# Designing a nanobody against replication factor A protein 3

The target is replication factor A protein 3 from Lipomycetaceae.

Target sequence: MNADGICPRVNAQYLKPYTESVVRLIGRVTQVNGDTAILDAAGSVTVHSTRDLVFTEGQIFEITGRVNADLSVKALDGINHGSDGNMDNVNKMVELVQRHKAFYYNI

Starting nanobody, numbered sequentially along the chain: QVQLAESGGGLVQPGGSLRLSCSASGGKLRILEMGWYRQAPGKQRELVASIENSEYGPTNYADSVKGRFTISRDNVEKRVYLEMNNLKPEDTAVYYCNAVSRFFNYWGQGTQVTVSS

The predicted pose of the binder on its target:
Amino acid sequence: MNADGICPRVNAQYLKPYTESVVRLIGRVTQVNGDTAILDAAGSVTVHSTRDLVFTEGQIFEITGRVNADLSVKALDGINHGSDGNMDNVNKMVELVQRHKAFYYNI
Amino acid sequence: QVQLAESGGGLVQPGGSLRLSCSASGGKLRILEMGWYRQAPGKQRELVASIENSEYGPTNYADSVKGRFTISRDNVEKRVYLEMNNLKPEDTAVYYCNAVSRFFNYWGQGTQVTVSS
Repeated sequence: MNADGICPRVNAQYLKPYTESVVRLIGRVTQVNGDTAILDAAGSVTVHSTRDLVFTEGQIFEITGRVNADLSVKALDGINHGSDGNMDNVNKMVELVQRHKAFYYNI
Repeated sequence: QVQLAESGGGLVQPGGSLRLSCSASGGKLRILEMGWYRQAPGKQRELVASIENSEYGPTNYADSVKGRFTISRDNVEKRVYLEMNNLKPEDTAVYYCNAVSRFFNYWGQGTQVTVSS
């Protein structure tokens, strides 16, 4: 049983252990199709939006969302970080926290 | 920060009904979604139902409970209900309230639901 805590940071390579869980995903929007977007986060992640979240191609978004069984993410909230971020650094940070998740997520 | 309080669990016969309630208090972060998970002995915790805190209040249900369970929330309160009808022995589990903010995931201590003759 998970205790209260910060939502785990993931990317495309670390979604599977978190199915049915809420996570944080940072990625660059590469494609927008209606209420669905593809984000690049060390691989492609399909993100389903709500009416309150509008994706813009080229922008980096931080998504709080639930991981579905097909490894898509249903967005509950999002922050637009603009276009100028460094996804390599983001992906290195995700790798660090996931390799040491017991320390970072108190599990 | 956010504290979750569940109530309404208990022992019930097959075909019976229960209503679970969960209230969220404390914390200043906006709650994005509330819901219920359950965990039976020896099994992984699974999502039962969730409801978004938005104008349209989209709901989601596990396939195993569709048509039998209904999630709802108080309009302006941080409170969620799970109406459980036509209960089956397979529904026996500890039910946990869950609340999600932008950065944090909160859990209640759980309430036991037992469906047995």

All structures and effects described here come from computation, not from experiment.

## 1. Leu29Glu and Asn105Glu

Problem: What do two glutamates, Leu29Glu in CDR1 and Asn105Glu in CDR3, do for the starting nanobody?

Solution: The mutant outperforms it in silico and becomes the working design. Glu105 keeps asparagine's backbone hydrogen bond with target Gly5, while its longer, negative side chain packs against target Val22 and forms a salt bridge with target Arg66. Elsewhere, nanobody Glu33 gains a salt bridge to target Lys74, and framework hydrogen bonds to target Glu20 disappear. Neither residue at position 29 holds a steady contact, so Glu105 is the likelier contributor.

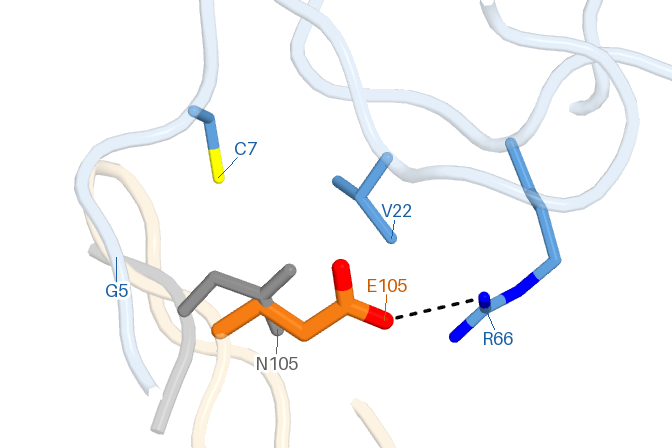
Asn105Glu beside target Gly5, Val22 and Arg66, with the old side chain gray, the new one orange and target residues blue. The close-ups each come from a single predicted structure, whose polar contacts are dashed; a bond that most other predictions lack is treated as absent in the text.

## 2. Val100Ala and Phe104Gly

Problem: How does CDR3 respond to the smaller residues of Val100Ala and Phe104Gly?

Solution: The pair is predicted to be beneficial, and both substitutions join the working design. Val100 rested on target Val22 and Leu76, and Phe104 on target Gly5 and Ile6; their replacements only graze the surface. However, nanobody Glu105 gains a hydrogen bond to the backbone of target Val22, and the backbone of nanobody Arg102 switches from target Thr64 to Arg24. Less bulk may let the loop settle differently.

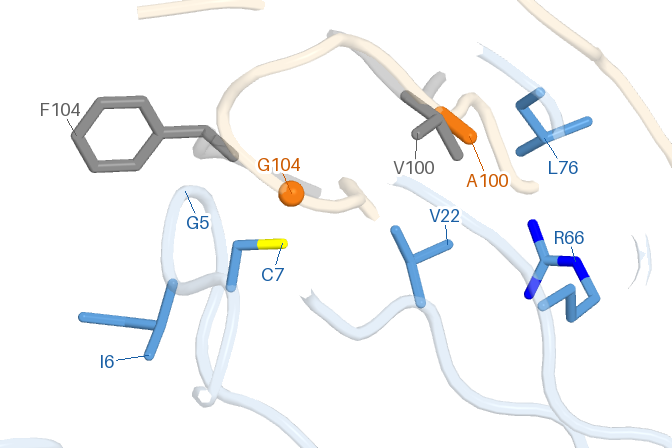
Val100Ala and Phe104Gly with target Gly5, Ile6, Val22 and Leu76.

## 3. Glu52Thr and Asn98Ser

Problem: What follows from Glu52Thr in CDR2 and Asn98Ser in CDR3?

Solution: This mutant underperforms the working design in silico by a wide margin. Glu52 formed salt bridges with target Arg51 and Lys74 and a hydrogen bond with target Thr50, whereas short, uncharged threonine just brushes Lys74. Serine also loses Asn98's hydrogen bond to target Arg66. Either loss could matter.

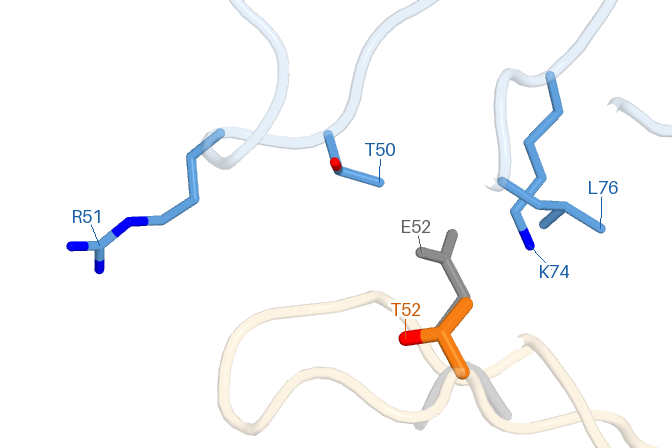
Glu52Thr with target Thr50, Arg51 and Lys74.

## 4. Asn98Leu and Ala100Gly

Problem: How does the working design fare with Asn98Leu and Ala100Gly in CDR3?

Solution: The prediction is strongly deleterious. No reliable binding arrangement emerges, so new contacts cannot be read. Leucine's side chain cannot reproduce Asn98's hydrogen bond to target Arg66, and glycine may loosen the loop, but both explanations are inferences.

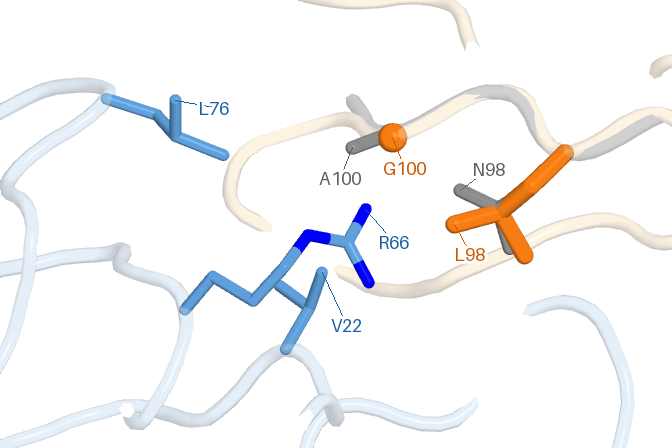
Asn98Leu and Ala100Gly laid onto the earlier pose, near target Val22, Arg66 and Leu76.

## 5. Ala100Gly and Arg102Leu

Problem: What if Ala100Gly is paired with Arg102Leu, also in CDR3?

Solution: In silico, the mutant falls far below the working design. The nanobody adopts a different pose. Where Arg102 made a backbone hydrogen bond to target Arg24, Leu102 packs against target Ile26, Ile60 and His81 and pairs its backbone with target Asn86. Gly100 loses alanine's light contacts. The new hydrophobic packing apparently cannot make up for leaving the original arrangement.

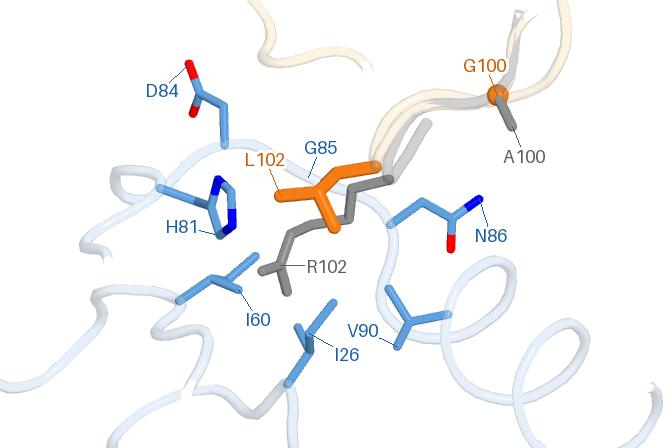
Arg102Leu and Ala100Gly, with the old binder laid onto the new pose, near target Ile26, Ile60, His81 and Asn86.

## 6. Ser54Thr and Phe103Arg

Problem: What is the effect of Ser54Thr in CDR2 together with Phe103Arg in CDR3?

Solution: The combination is predicted to be beneficial and is carried forward as the working design. Threonine, with its extra methyl group, packs against target Arg51, which serine only skimmed. Phe103 had little contact left, while Arg103 forms a backbone-to-backbone hydrogen bond with target Ile6, a bond that does not use its charge. Nanobody Asn53 loses a hydrogen bond to target Arg51. Either substitution may account for the gain.

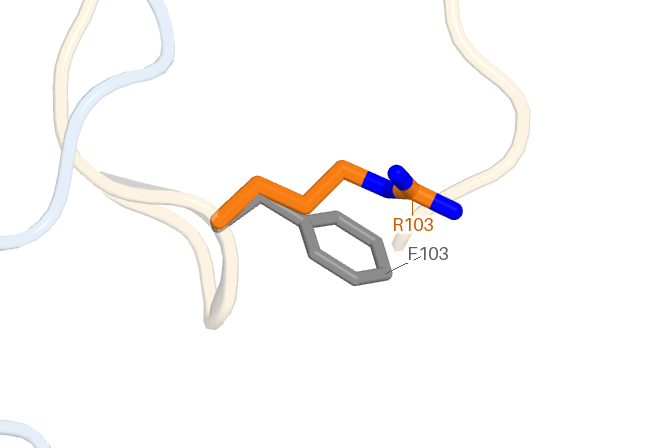
Phe103Arg, with no target residue near enough to be drawn.

## 7. Lys28Asn and Ser101Thr

Problem: Do Lys28Asn in CDR1 and Ser101Thr in CDR3 make a difference?

Solution: They are predicted to be neutral, and the working design stays. Position 28 has no lasting target contact with either residue, and Thr101 touches target Val22 and Thr64 as lightly as serine did.

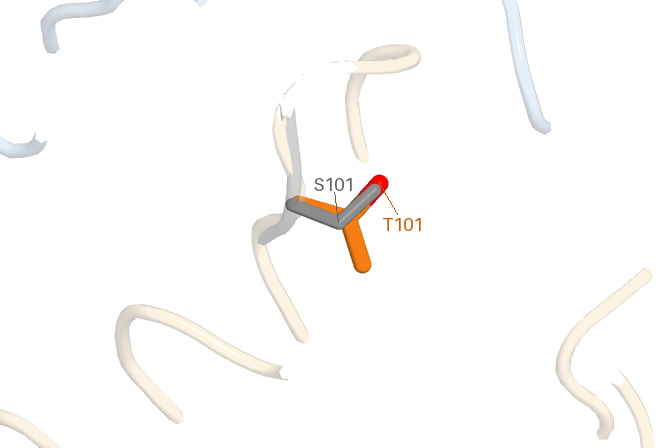
Ser101Thr, shown without target residues because none lies close enough.

## 8. Leu32Phe and Glu52Leu

Problem: How do the hydrophobic substitutions Leu32Phe in CDR1 and Glu52Leu in CDR2 fare?

Solution: Together they underperform in silico. Phe32 keeps leucine's packing on target Leu76 and Asp77 and adds Thr64, but loses the backbone hydrogen bond to target Arg51. Leu52 gives up the salt bridges to target Arg51 and Lys74 and the hydrogen bond to Thr50. A nonpolar side chain seems a poor match for this positive patch.

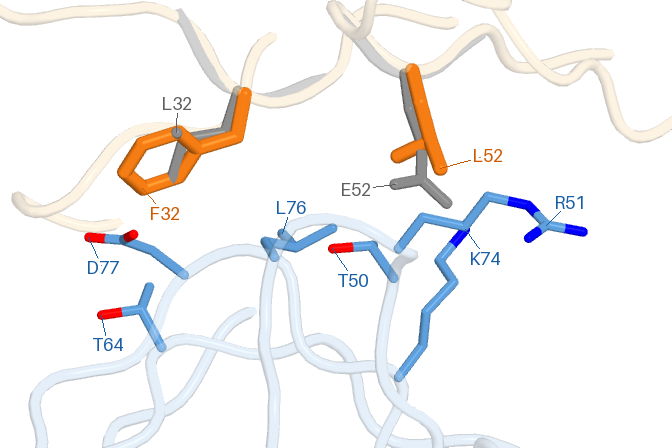
Leu32Phe and Glu52Leu with target Arg51, Thr64, Lys74 and Leu76.

## 9. Lys28Asn and Tyr56Lys

Problem: What happens when Lys28Asn accompanies Tyr56Lys in CDR2?

Solution: The mutant performs about as well as the working design in silico and is not adopted. Tyr56 packed on target Arg51 in the starting nanobody, but no longer does. Neither position engages the target steadily before or after substitution, which fits the unchanged result.

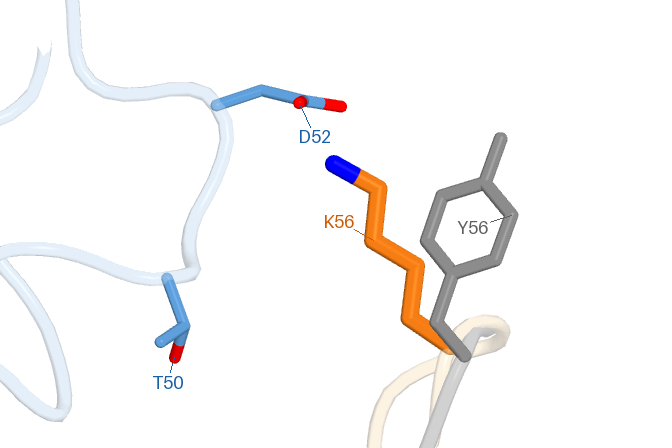
Tyr56Lys near target Thr50 and Asp52.

## 10. Asn98Phe and Ser101Ile

Problem: What comes of larger CDR3 side chains, Asn98Phe and Ser101Ile?

Solution: A strongly deleterious effect is predicted. Phe98 packs against target Arg66 instead of hydrogen bonding to it, and Ile101 only grazes target Thr64. Framework Leu47 gains contacts, but nanobody Arg102 and Glu105 lose their hydrogen bonds to target Arg24 and Val22, respectively. The added bulk may unsettle CDR3.

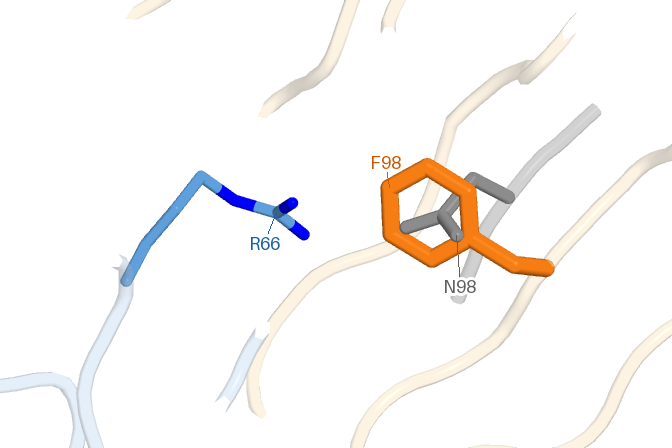
Asn98Phe beside target Arg66.

## 11. Pro58Ser and Tyr106Pro

Problem: What results from removing a CDR2 proline with Pro58Ser and adding one to CDR3 with Tyr106Pro?

Solution: The mutant heavily underperforms in silico. Tyr106 lay against target Asp4 and Gly5, while proline scarcely reaches Gly5, and neighboring Trp107 loses its backbone hydrogen bond to Asp4. Proline's restricted backbone may distort this stretch. Ser58 also drops a faint contact with target Thr50, and nanobody Glu52 loses its salt bridge to target Arg51, so both loops are affected.

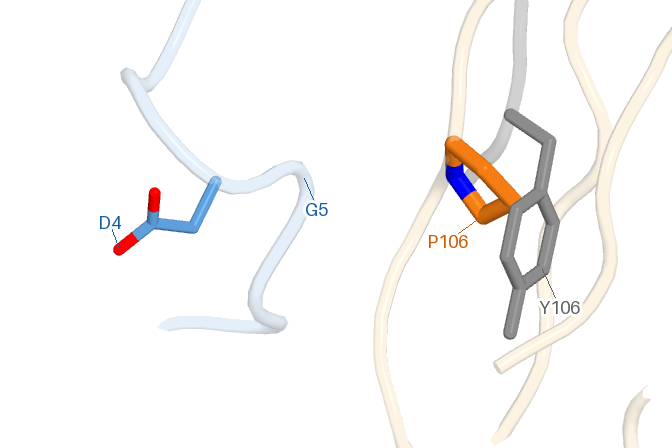
Tyr106Pro with target Asp4 and Gly5.

## 12. Asn98Val and Ser101Trp

Problem: How does CDR3 handle Asn98Val and Ser101Trp?

Solution: These substitutions are predicted to be highly deleterious. The complex cannot be modelled with confidence, so contacts offer no explanation. Valine lacks the amide with which Asn98 bonded to target Arg66, and tryptophan may be too large for serine's place.

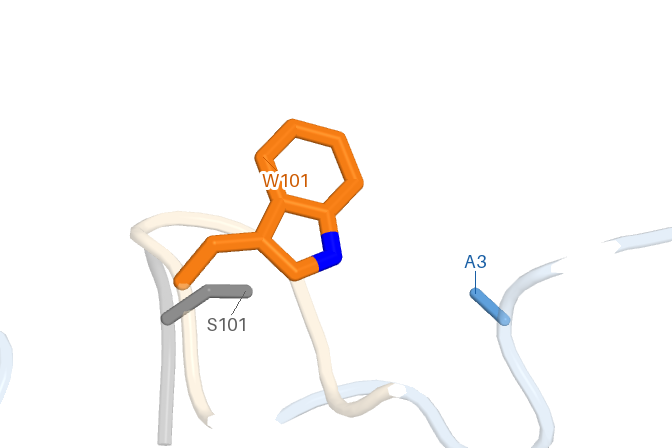
Ser101Trp near target Ala3.

## 13. Ser50His and Glu52Asp

Problem: What do Ser50His and the charge-preserving Glu52Asp do in CDR2?

Solution: The mutant underperforms the working design in silico. His50 packs on target Arg66, where serine only brushed target Lys74. Asp52 keeps the salt bridge to Lys74 but, one carbon shorter than glutamate, loses target Thr50 and Arg51. Reach seems to matter alongside charge, though histidine may share responsibility.

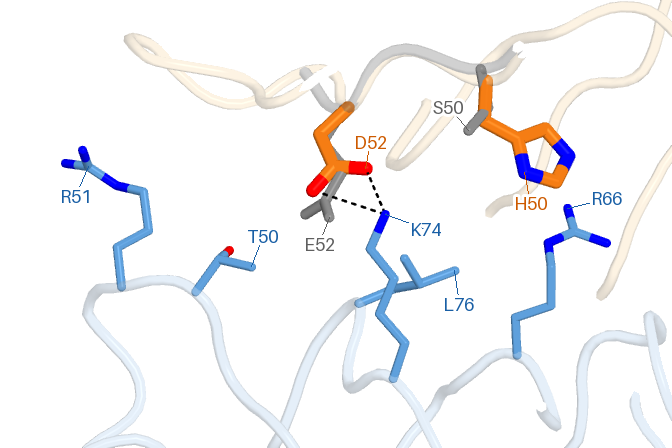
Ser50His and Glu52Asp with target Thr50, Arg51, Arg66 and Lys74.

## 14. Asn53Thr and Asn98Phe

Problem: How does Asn98Phe behave alongside Asn53Thr in CDR2?

Solution: The predicted effect is severely deleterious. Position 53 stays in faint contact with target Arg51, while Phe98 again trades a hydrogen bond to target Arg66 for packing. Every mutant replacing Asn98 so far has fallen far behind, suggesting that its small amide suits this spot, although it was never changed alone.

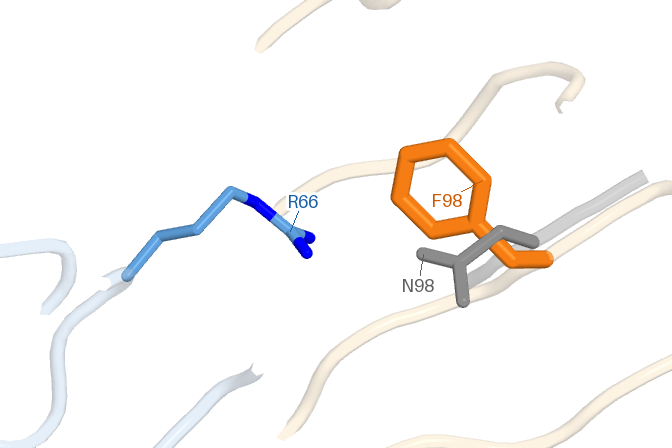
Asn98Phe with target Arg66.

## 15. Leu32Val and Glu33Asp

Problem: What does shortening two CDR1 side chains through Leu32Val and Glu33Asp do?

Solution: In silico, this mutant underperforms badly. Val32 retains little of leucine's packing on target Leu76 and Asp77 and loses the backbone hydrogen bond to Arg51. Glu33 bridged target Arg66 and Lys74, but aspartate reaches only Arg66. CDR2 also loses contacts with target Arg51. Both positions appear to benefit from length.

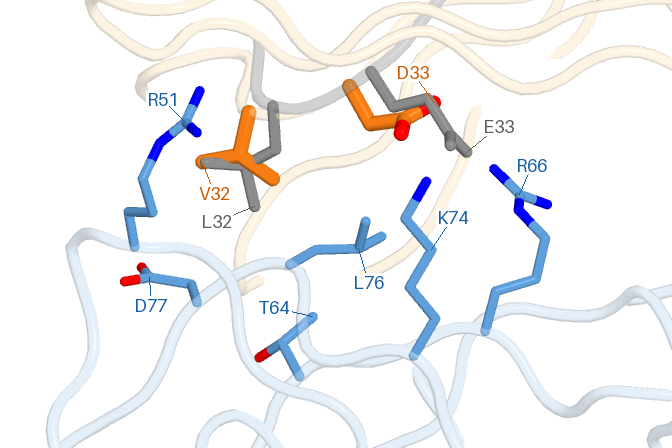
Leu32Val and Glu33Asp with target Arg66, Lys74, Leu76 and Asp77.

## 16. Thr54Glu and Glu105Ile

Problem: What is the result of Thr54Glu in CDR2 with Glu105Ile in CDR3?

Solution: The pair is predicted to be strongly deleterious. Ile105 keeps the backbone bond with target Gly5 and packs on Cys7 and Val22, but loses the salt bridge to Arg66 and the hydrogen bond to Val22. Glu54 gives up threonine's packing on target Arg51 without forming a salt bridge. The pose shifts, and nanobody Glu33 loses target Lys74. Extra packing seemingly cannot replace these polar contacts.

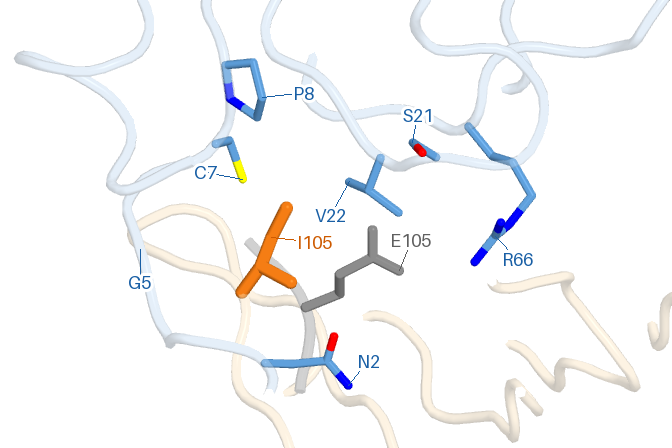
Glu105Ile with target Gly5, Cys7, Val22 and Arg66.

## What the target wants

The best design is mutant 6, carrying Leu29Glu, Ser54Thr, Val100Ala, Phe103Arg, Phe104Gly and Asn105Glu. It far outperforms the starting nanobody in silico, with a confidently predicted interface.

Final sequence: QVQLAESGGGLVQPGGSLRLSCSASGGKERILEMGWYRQAPGKQRELVASIENTEYGPTNYADSVKGRFTISRDNVEKRVYLEMNNLKPEDTAVYYCNAASRRGEYWGQGTQVTVSS

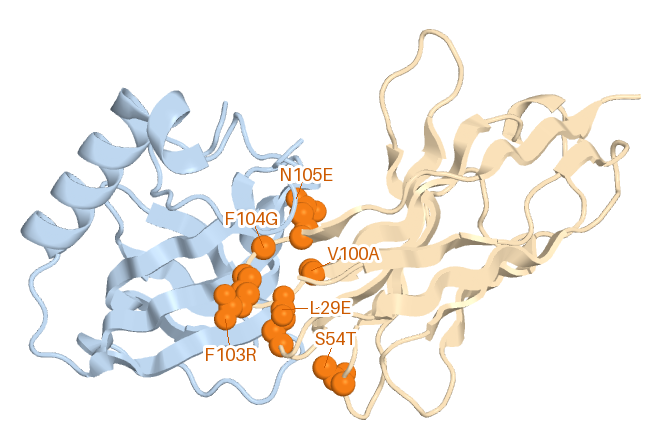
The final complex, with the target pale blue, the nanobody pale orange and side chains that differ from the start as orange spheres.

Because substitutions came in pairs, preferences at single positions are inferred. Above all, the predictions favor long acidic side chains facing the target's basic residues: nanobody Glu33 with Arg66 and Lys74, Glu52 with Arg51 and Lys74, and Glu105 with Arg66. Nanobody Asn98 and Tyr37 add hydrogen bonds to target Arg66.

Around these, the predictions favor nanobody Leu32 against target Leu76 and Asp77, Thr54 against target Arg51, and Arg102 paired with target Asp77. Small residues suit nanobody positions 100, 101 and 104. The backbones at 103, 105 and 107 bond to target Ile6, Gly5 and Asp4, with nanobody Tyr106 packing alongside. Nanobody positions 28 and 56 appear tolerant.

The predictions argue against shortening or neutralizing the three interface glutamates, replacing Asn98, shrinking Leu32, or introducing glycine at 100 or proline at 106.